Scientist: The target is a DUF6894 domain-containing protein from a Sphingomonadales bacterium, possibly just one domain of it: MPVYHFHVVDEGTMSTPEVCEFANLSVARAEAVRLFGGLVRDRPNIRHDDELCVRVTDDCGLALFDLTLIVTEAPVLRAPIQPIA

The starting design is a 64-residue minibinder: MRRIILPSDVTSEEIGDAIEEALKTPETEFNFIIPPPGVPPKPGPYDGYLIIYVRLRNYVEENN

Here is the predicted structure of the unmutated complex.
Amino acid sequence: MPVYHFHVVDEGTMSTPEVCEFANLSVARAEAVRLFGGLVRDRPNIRHDDELCVRVTDDCGLALFDLTLIVTEAPVLRAPIQPIA
Amino acid sequence: MRRIILPSDVTSEEIGDAIEEALKTPETEFNFIIPPPGVPPKPGPYDGYLIIYVRLRNYVEENN
Repeated sequence: MPVYHFHVVDEGTMSTPEVCEFANLSVARAEAVRLFGGLVRDRPNIRHDDELCVRVTDDCGLALFDLTLIVTEAPVLRAPIQPIA
Repeated sequence: MRRIILPSDVTSEEIGDAIEEALKTPETEFNFIIPPPGVPPKPGPYDGYLIIYVRLRNYVEENN
């Protein structure tokens, strides 16, 4: 079974990769999507320009695909309206 | 990147669900989850909303 390394990068900090076996790339990709959702679900304050990335490689370090998330608030307060007489 | 726009009061579970759903539609430059018509307009583009940008990038099967 092919082996895949799941590298989780949170705000530029890379964790130790998770090593998983899957039948093929399509299965690994589906699992990466599920992992990605779960990581978000586990972050109660996912705000303030948070970044999350999951990079998936084979056991030789060859990048196969990645998932990227950037969260921003839409705090666009209007520019002050200057009264005009 | 794809944009997911959610109300600011969503839970982290709902955010995770929205991200998974968005990523299930490969090659779609998906720009929205916005309120249906009839929701009160916001002063800014999405004042008080959460904007999430997501991308799935394939290095070995690009350009199907």

What does the site look like?

Colleague: The binder's third strand pairs with a target strand along D66, T68, I70 and T72. Its first helix rests against target V33, F36, V40 and R41. All structures and outcomes here come from computation, not measurement. Each variant carries replacements in the binder and is compared with the baseline, the best design so far.

Scientist: How does the variant with D47→H, L50→I and Y59→H fare against the starting design?

Colleague: About equally, by prediction, so the baseline stays. In the binder's tail, H59 keeps tyrosine's hydrogen bonds to target L64 and D66, and most of its packing. On the strand, I50 only grazes target R47 and V71, where leucine packs, while H47 gives up faint loop contacts.

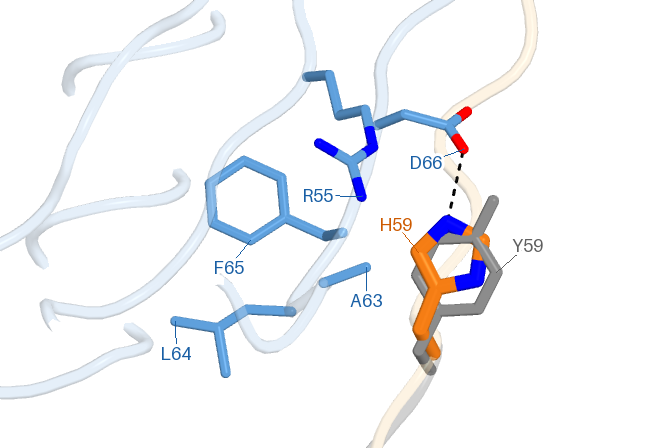
Y59→H beside target A63, L64, F65 and D66, with the old side chain gray, the new one orange and target residues blue. Here and below, any dashes link polar atoms that lie close in one sampled model; some don't hold up in repeat predictions, and the text doesn't count them.

Scientist: Is L50→M expected to keep, gain or lose binding?

Colleague: It is predicted to gain a great deal, and becomes the baseline. Leucine at this strand position lies against target R47 and V71. Methionine keeps V71 and exchanges R47 for I46 and H48, perhaps because its longer, flexible chain fits there more easily. The gain comes even though binder M1 and I19 lose some packing.

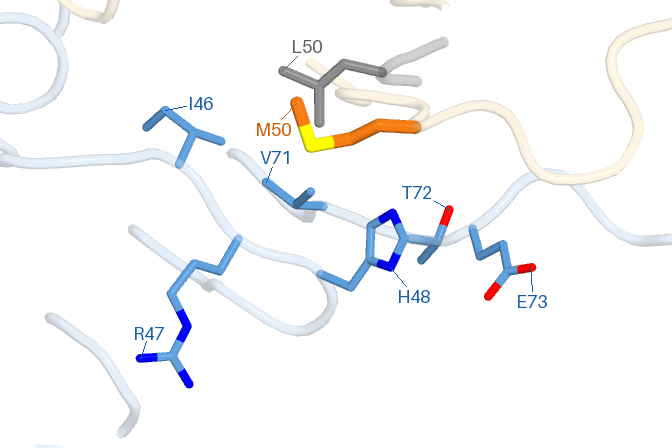
L50→M among target I46, R47, H48 and V71.

Scientist: Do Y49→M, M50→A and L56→K make a weaker or stronger partner?

Colleague: Neither, in the prediction, so none is kept. Position 49 still bonds to target A74 through its backbone. A50 loses methionine's packing, and K56 loses leucine's against target R29, F65 and L67. New packing by binder L23 and V54 may compensate, but methionine's contacts are apparently dispensable here.

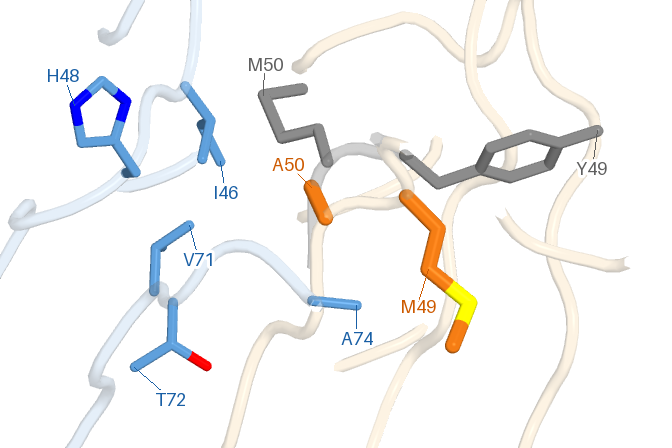
M50→A and Y49→M near target I46, H48, V71, T72 and A74.

Scientist: D17→E, E20→K and I52→L: keep or toss?

Colleague: Either, as predicted binding hardly moves; the baseline stays. Both helix positions lose their salt bridges to target R41, though K20 still lies against target V33 and G37 and adds R34. On the strand, L52 covers target I46, L69 and V71 just as isoleucine does. Those salt bridges seem not to be essential.

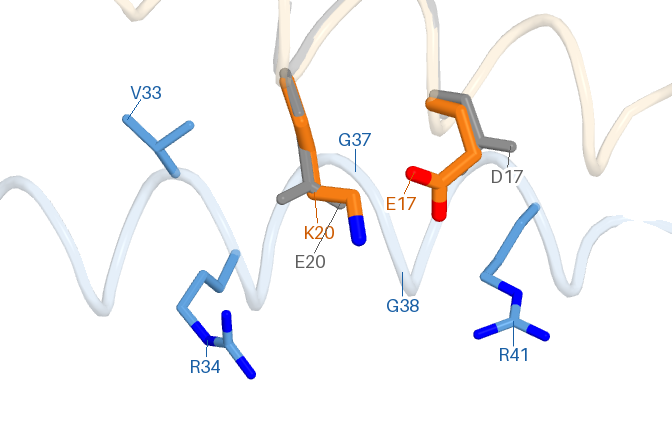
E20→K and D17→E facing target V33, R34, G37 and R41.

Scientist: How do E13→Y, D47→E and M50→E compare with the baseline?

Colleague: They come out about level in the prediction and are not adopted. Y13 still rests on target R41, and E47 settles against target V76. E50 trades methionine's packing for contact and a salt bridge with target R47, suggesting that this patch can accept either a nonpolar or an acidic partner.

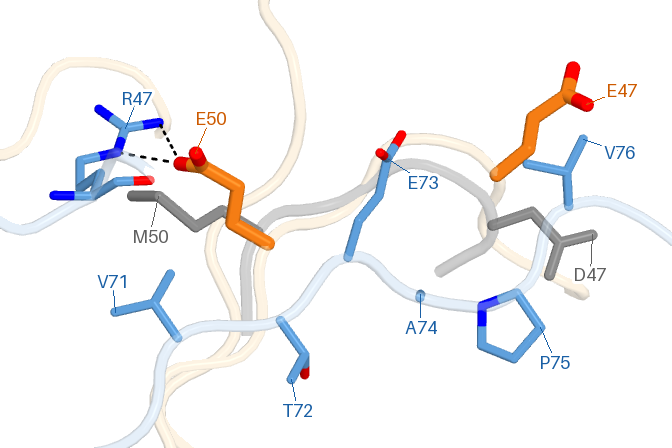
M50→E and D47→E near target R47, V71 and V76.

Scientist: Should P40→E keep, gain or lose binding?

Colleague: It is predicted to lose heavily, so proline stays. Neither residue at this loop position has lasting contact with the target, yet binder M50 loses its hold on target I46 and H48. Proline restricts the backbone and may shape the loop leading to the binding strand, though that is only an inference.

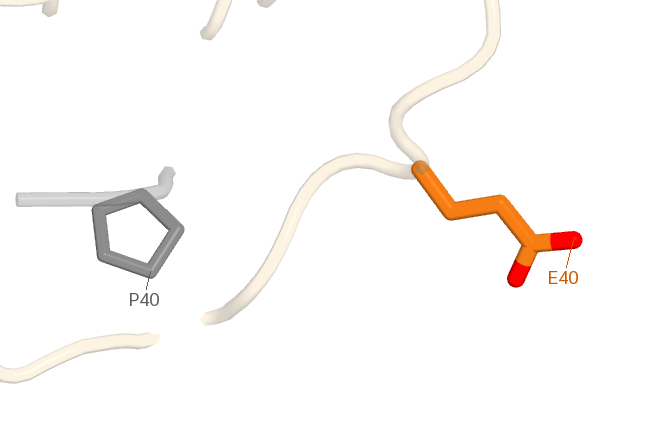
P40→E, with the old binder laid onto the new pose and no target residue near enough to draw.

Scientist: Is the variant with S12→K, D47→V and R57→I weaker or stronger?

Colleague: Much weaker, as modelled, and it is dropped. K12 keeps the baseline serine's hydrogen bond to the target R43 backbone and adds packing on R41. I57 keeps the backbone pairing with target D66. V47 loses faint contacts, and binder M50 leaves target H48. These small shifts don't explain so large a decline.

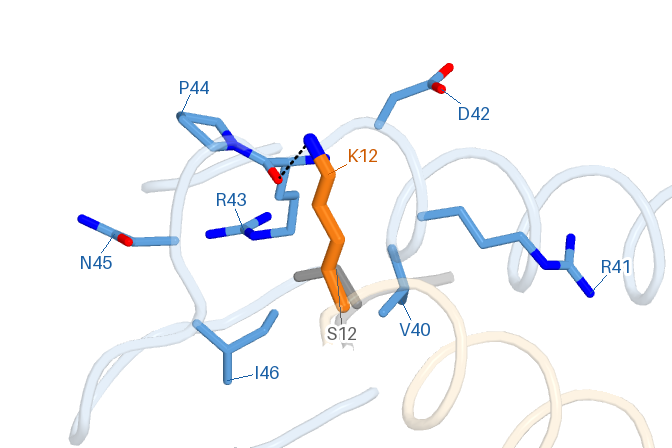
S12→K beside target R41, R43 and P44.

Scientist: L56→F: keep or toss?

Colleague: Toss; predicted binding worsens. Phenylalanine meets the same target residues as leucine, R29, F65 and L67, but the baseline's salt bridge from binder E62 to target R29 disappears. The larger, rigid ring may fit awkwardly between the target's helix and strand.

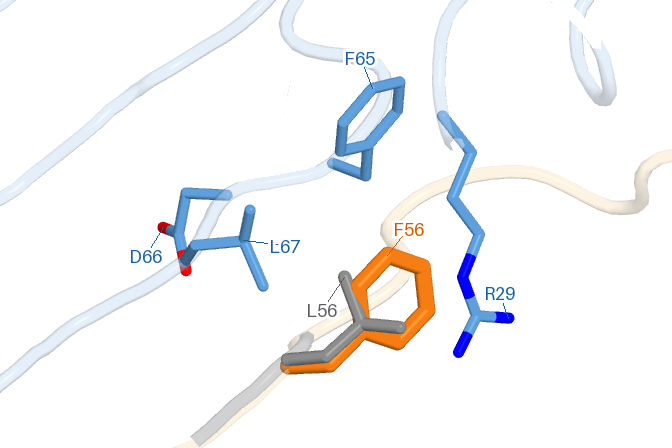
L56→F against target R29, F65 and L67.

Scientist: How does Y49→H fare?

Colleague: About the same, by prediction, so tyrosine stays. Both loop residues make a backbone hydrogen bond with target A74, which probably explains why the choice of ring matters little.

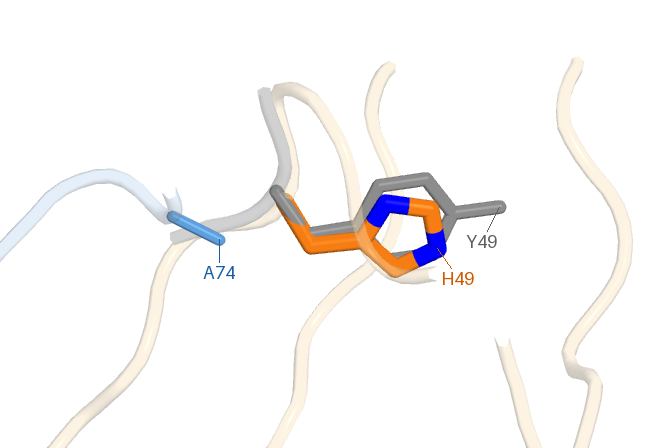
Y49→H next to target A74.

Scientist: What is expected of binding with D17→R, L56→W and E61→N?

Colleague: A loss is expected, so the baseline holds. R17 forfeits the salt bridge to target R41, whose charge it now shares. W56 keeps target R29 and L67 but trades F65 for V33, while position 61 has no stable contact either way. Bulk at 56 is a plausible cause, though this variant doesn't isolate it.

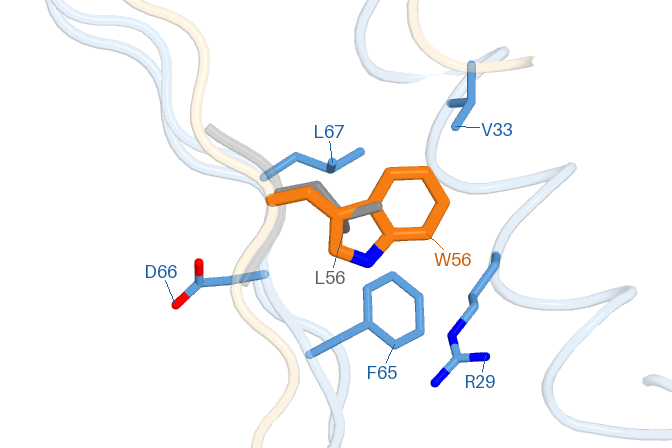
L56→W among target R29, V33, F65 and L67.

Scientist: Do E13→T, Y46→R and L56→Y give a weaker or stronger partner?

Colleague: Weaker, the prediction says, and they are set aside. Position 13 still meets target R41, and 46 still only brushes target A74. Y56 retains leucine's contacts and adds a hydrogen bond to target R29, but binder E62 loses its salt bridge to that arginine. This resembles the phenylalanine result, although the other replacements may contribute.

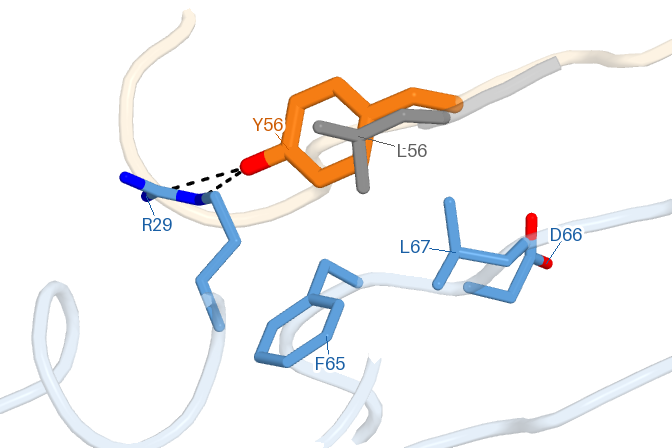
L56→Y beside target R29, F65 and L67.

Scientist: Keep or toss S12→Y, L56→N and E62→Q?

Colleague: Toss; computed binding falls. Compared with serine, Y12 spreads widely over target R41 and the R43 to I46 loop, hydrogen bonding to the N45 and I46 backbone. However, N56 gives up packing on target R29 and F65, keeping L67 and hydrogen bonding to R29. Neutral Q62 loses glutamate's links to target S26 and R29. Those losses may outweigh the added contacts.

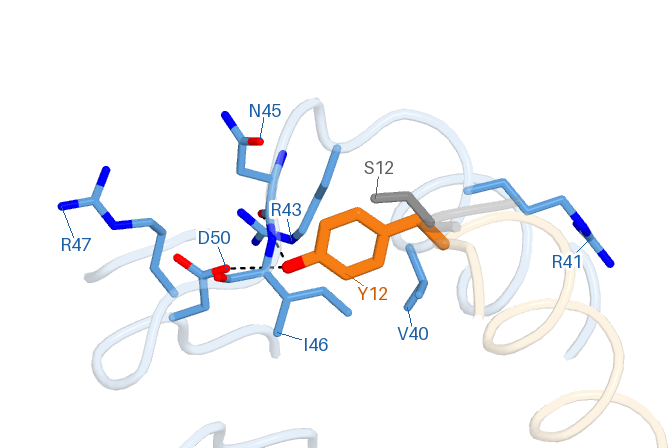
S12→Y near target R41, R43, N45 and I46.

Scientist: How does the variant with E20→L, D47→S and L56→I fare?

Colleague: It is predicted to roughly match the baseline, which stays. L20 loses the salt bridge to target R41 but still covers V33 and G37, and S47 rests on target V76. I56 keeps target R29 and L67 while losing F65. A nonpolar side chain of leucine's size seems acceptable there, at least in this combination.

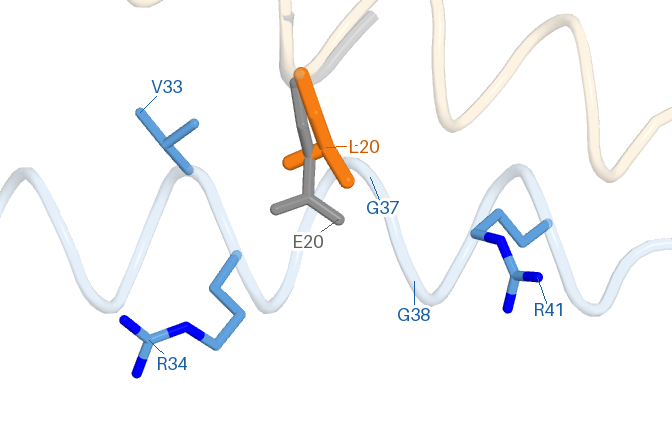
E20→L facing target V33, G37 and R41.

Scientist: Are S12→L, E13→K and M50→K likely to keep, gain or lose binding?

Colleague: They are expected to keep it, leaving the baseline unchanged. L12 exchanges serine's hydrogen bond for packing against target R43, N45 and I46, and K13 stays on target R41. K50 gives up methionine's packing, and binder I52 loses target V71. Gains on the helix and losses on the strand may cancel.

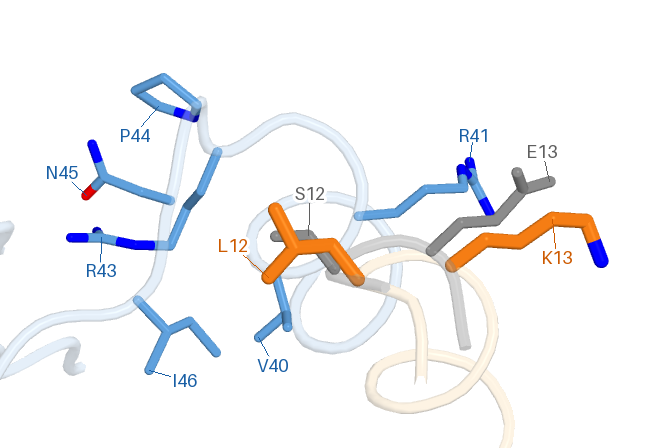
S12→L and E13→K beside target R41, R43, N45 and I46.

Scientist: And S12→N, L56→F and R57→F: weaker or stronger?

Colleague: Far weaker, as modelled, so none is kept. N12 retains the hydrogen bond to the target R43 backbone and adds packing on R41. F56 and F57 keep their predecessors' contacts, yet binder M50 loses its packing against target I46, H48 and V71. L56→F is already unfavorable alone, and two neighboring rings may unsettle the strand, but the extra decline can't be assigned to one replacement.

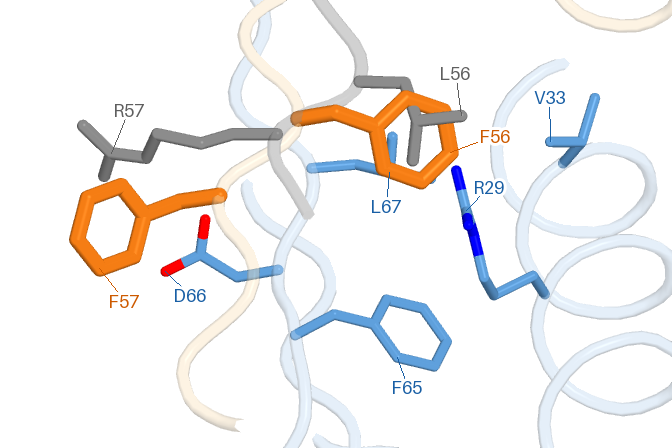
L56→F and R57→F near target R29, F65, D66 and L67.

Scientist: S12→L, E13→K and T25→S: keep or toss?

Colleague: Keep; predicted binding improves, and this becomes the baseline. L12 again replaces a hydrogen bond with packing on target R43, N45 and I46, and K13 still meets target R41. Loop position 25 has no stable target contact before or after. Retaining M50 may let the helix changes pay off, but T25→S also distinguishes this from the K50 variant, so no single replacement earns the credit.

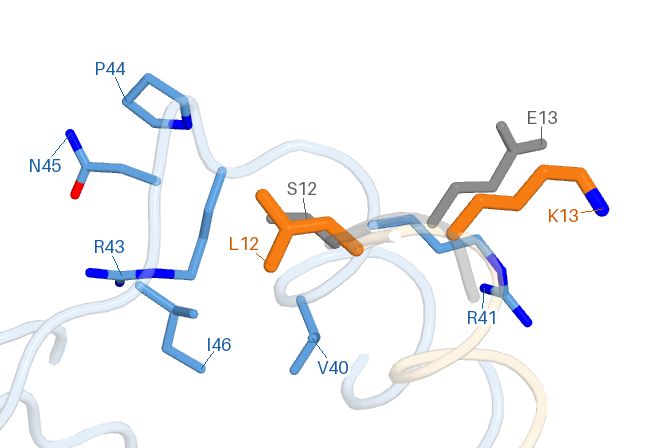
S12→L and E13→K against target R41, R43, N45 and I46.

Scientist: How does Y53→F fare against that baseline?

Colleague: About equally in the prediction, so tyrosine stays. Both residues pair with target I70 through the strand's backbone, so the hydroxyl probably adds little.

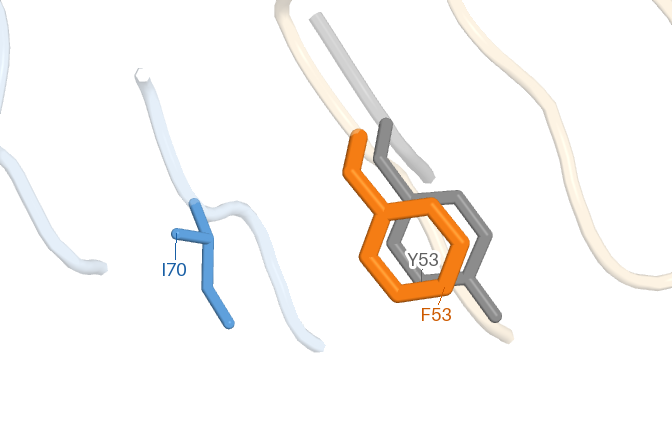
Y53→F next to target I70.

Scientist: Which design comes out best overall?

Colleague: The one carrying S12→L, E13→K, T25→S and L50→M. It is predicted to bind far better than the start, with a confidently modelled interface. Its sequence is: MRRIILPSDVTLKEIGDAIEEALKSPETEFNFIIPPPGVPPKPGPYDGYMIIYVRLRNYVEENN

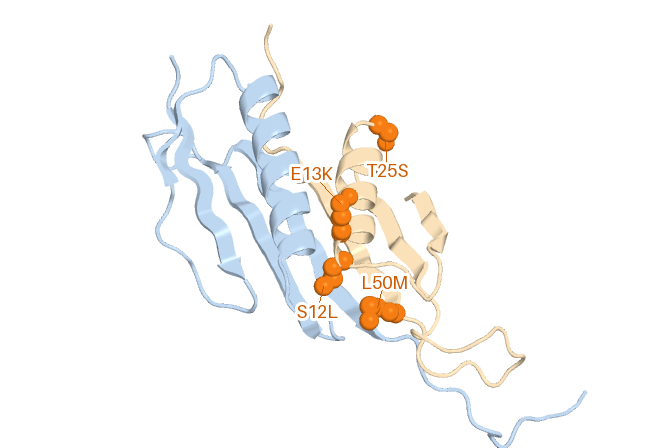
The whole final complex, with the target pale blue, the binder pale orange and the side chains that differ from the start as orange spheres.

Scientist: So what does this target want from a binder?

Colleague: The predictions favor a strand whose backbone pairs along target D66 to T72, beside a helix whose nonpolar I15, I19 and L23 cover target V33, F36 and V40. On that strand, nonpolar residues at 52 and 54 meet target L69. Methionine at 50, against target I46 and V71, gives the clearest gain, although alanine, glutamate and lysine hold level there in combinations. Position 56 favors something like leucine; every variant with an aromatic ring there fares worse.

On the helix, the favored combination puts leucine at 12 against the target's R43 to I46 loop and lysine at 13 on target R41, while the salt bridges from 17 and 20 look dispensable. In the tail, Y59 holds target L64 and D66, and an acidic residue at 62 facing target R29 seems worth keeping. The predictions also favor leaving P40 alone, despite its lack of contact, and caution at R57, since both variants that replace it fall sharply, though neither isolates it.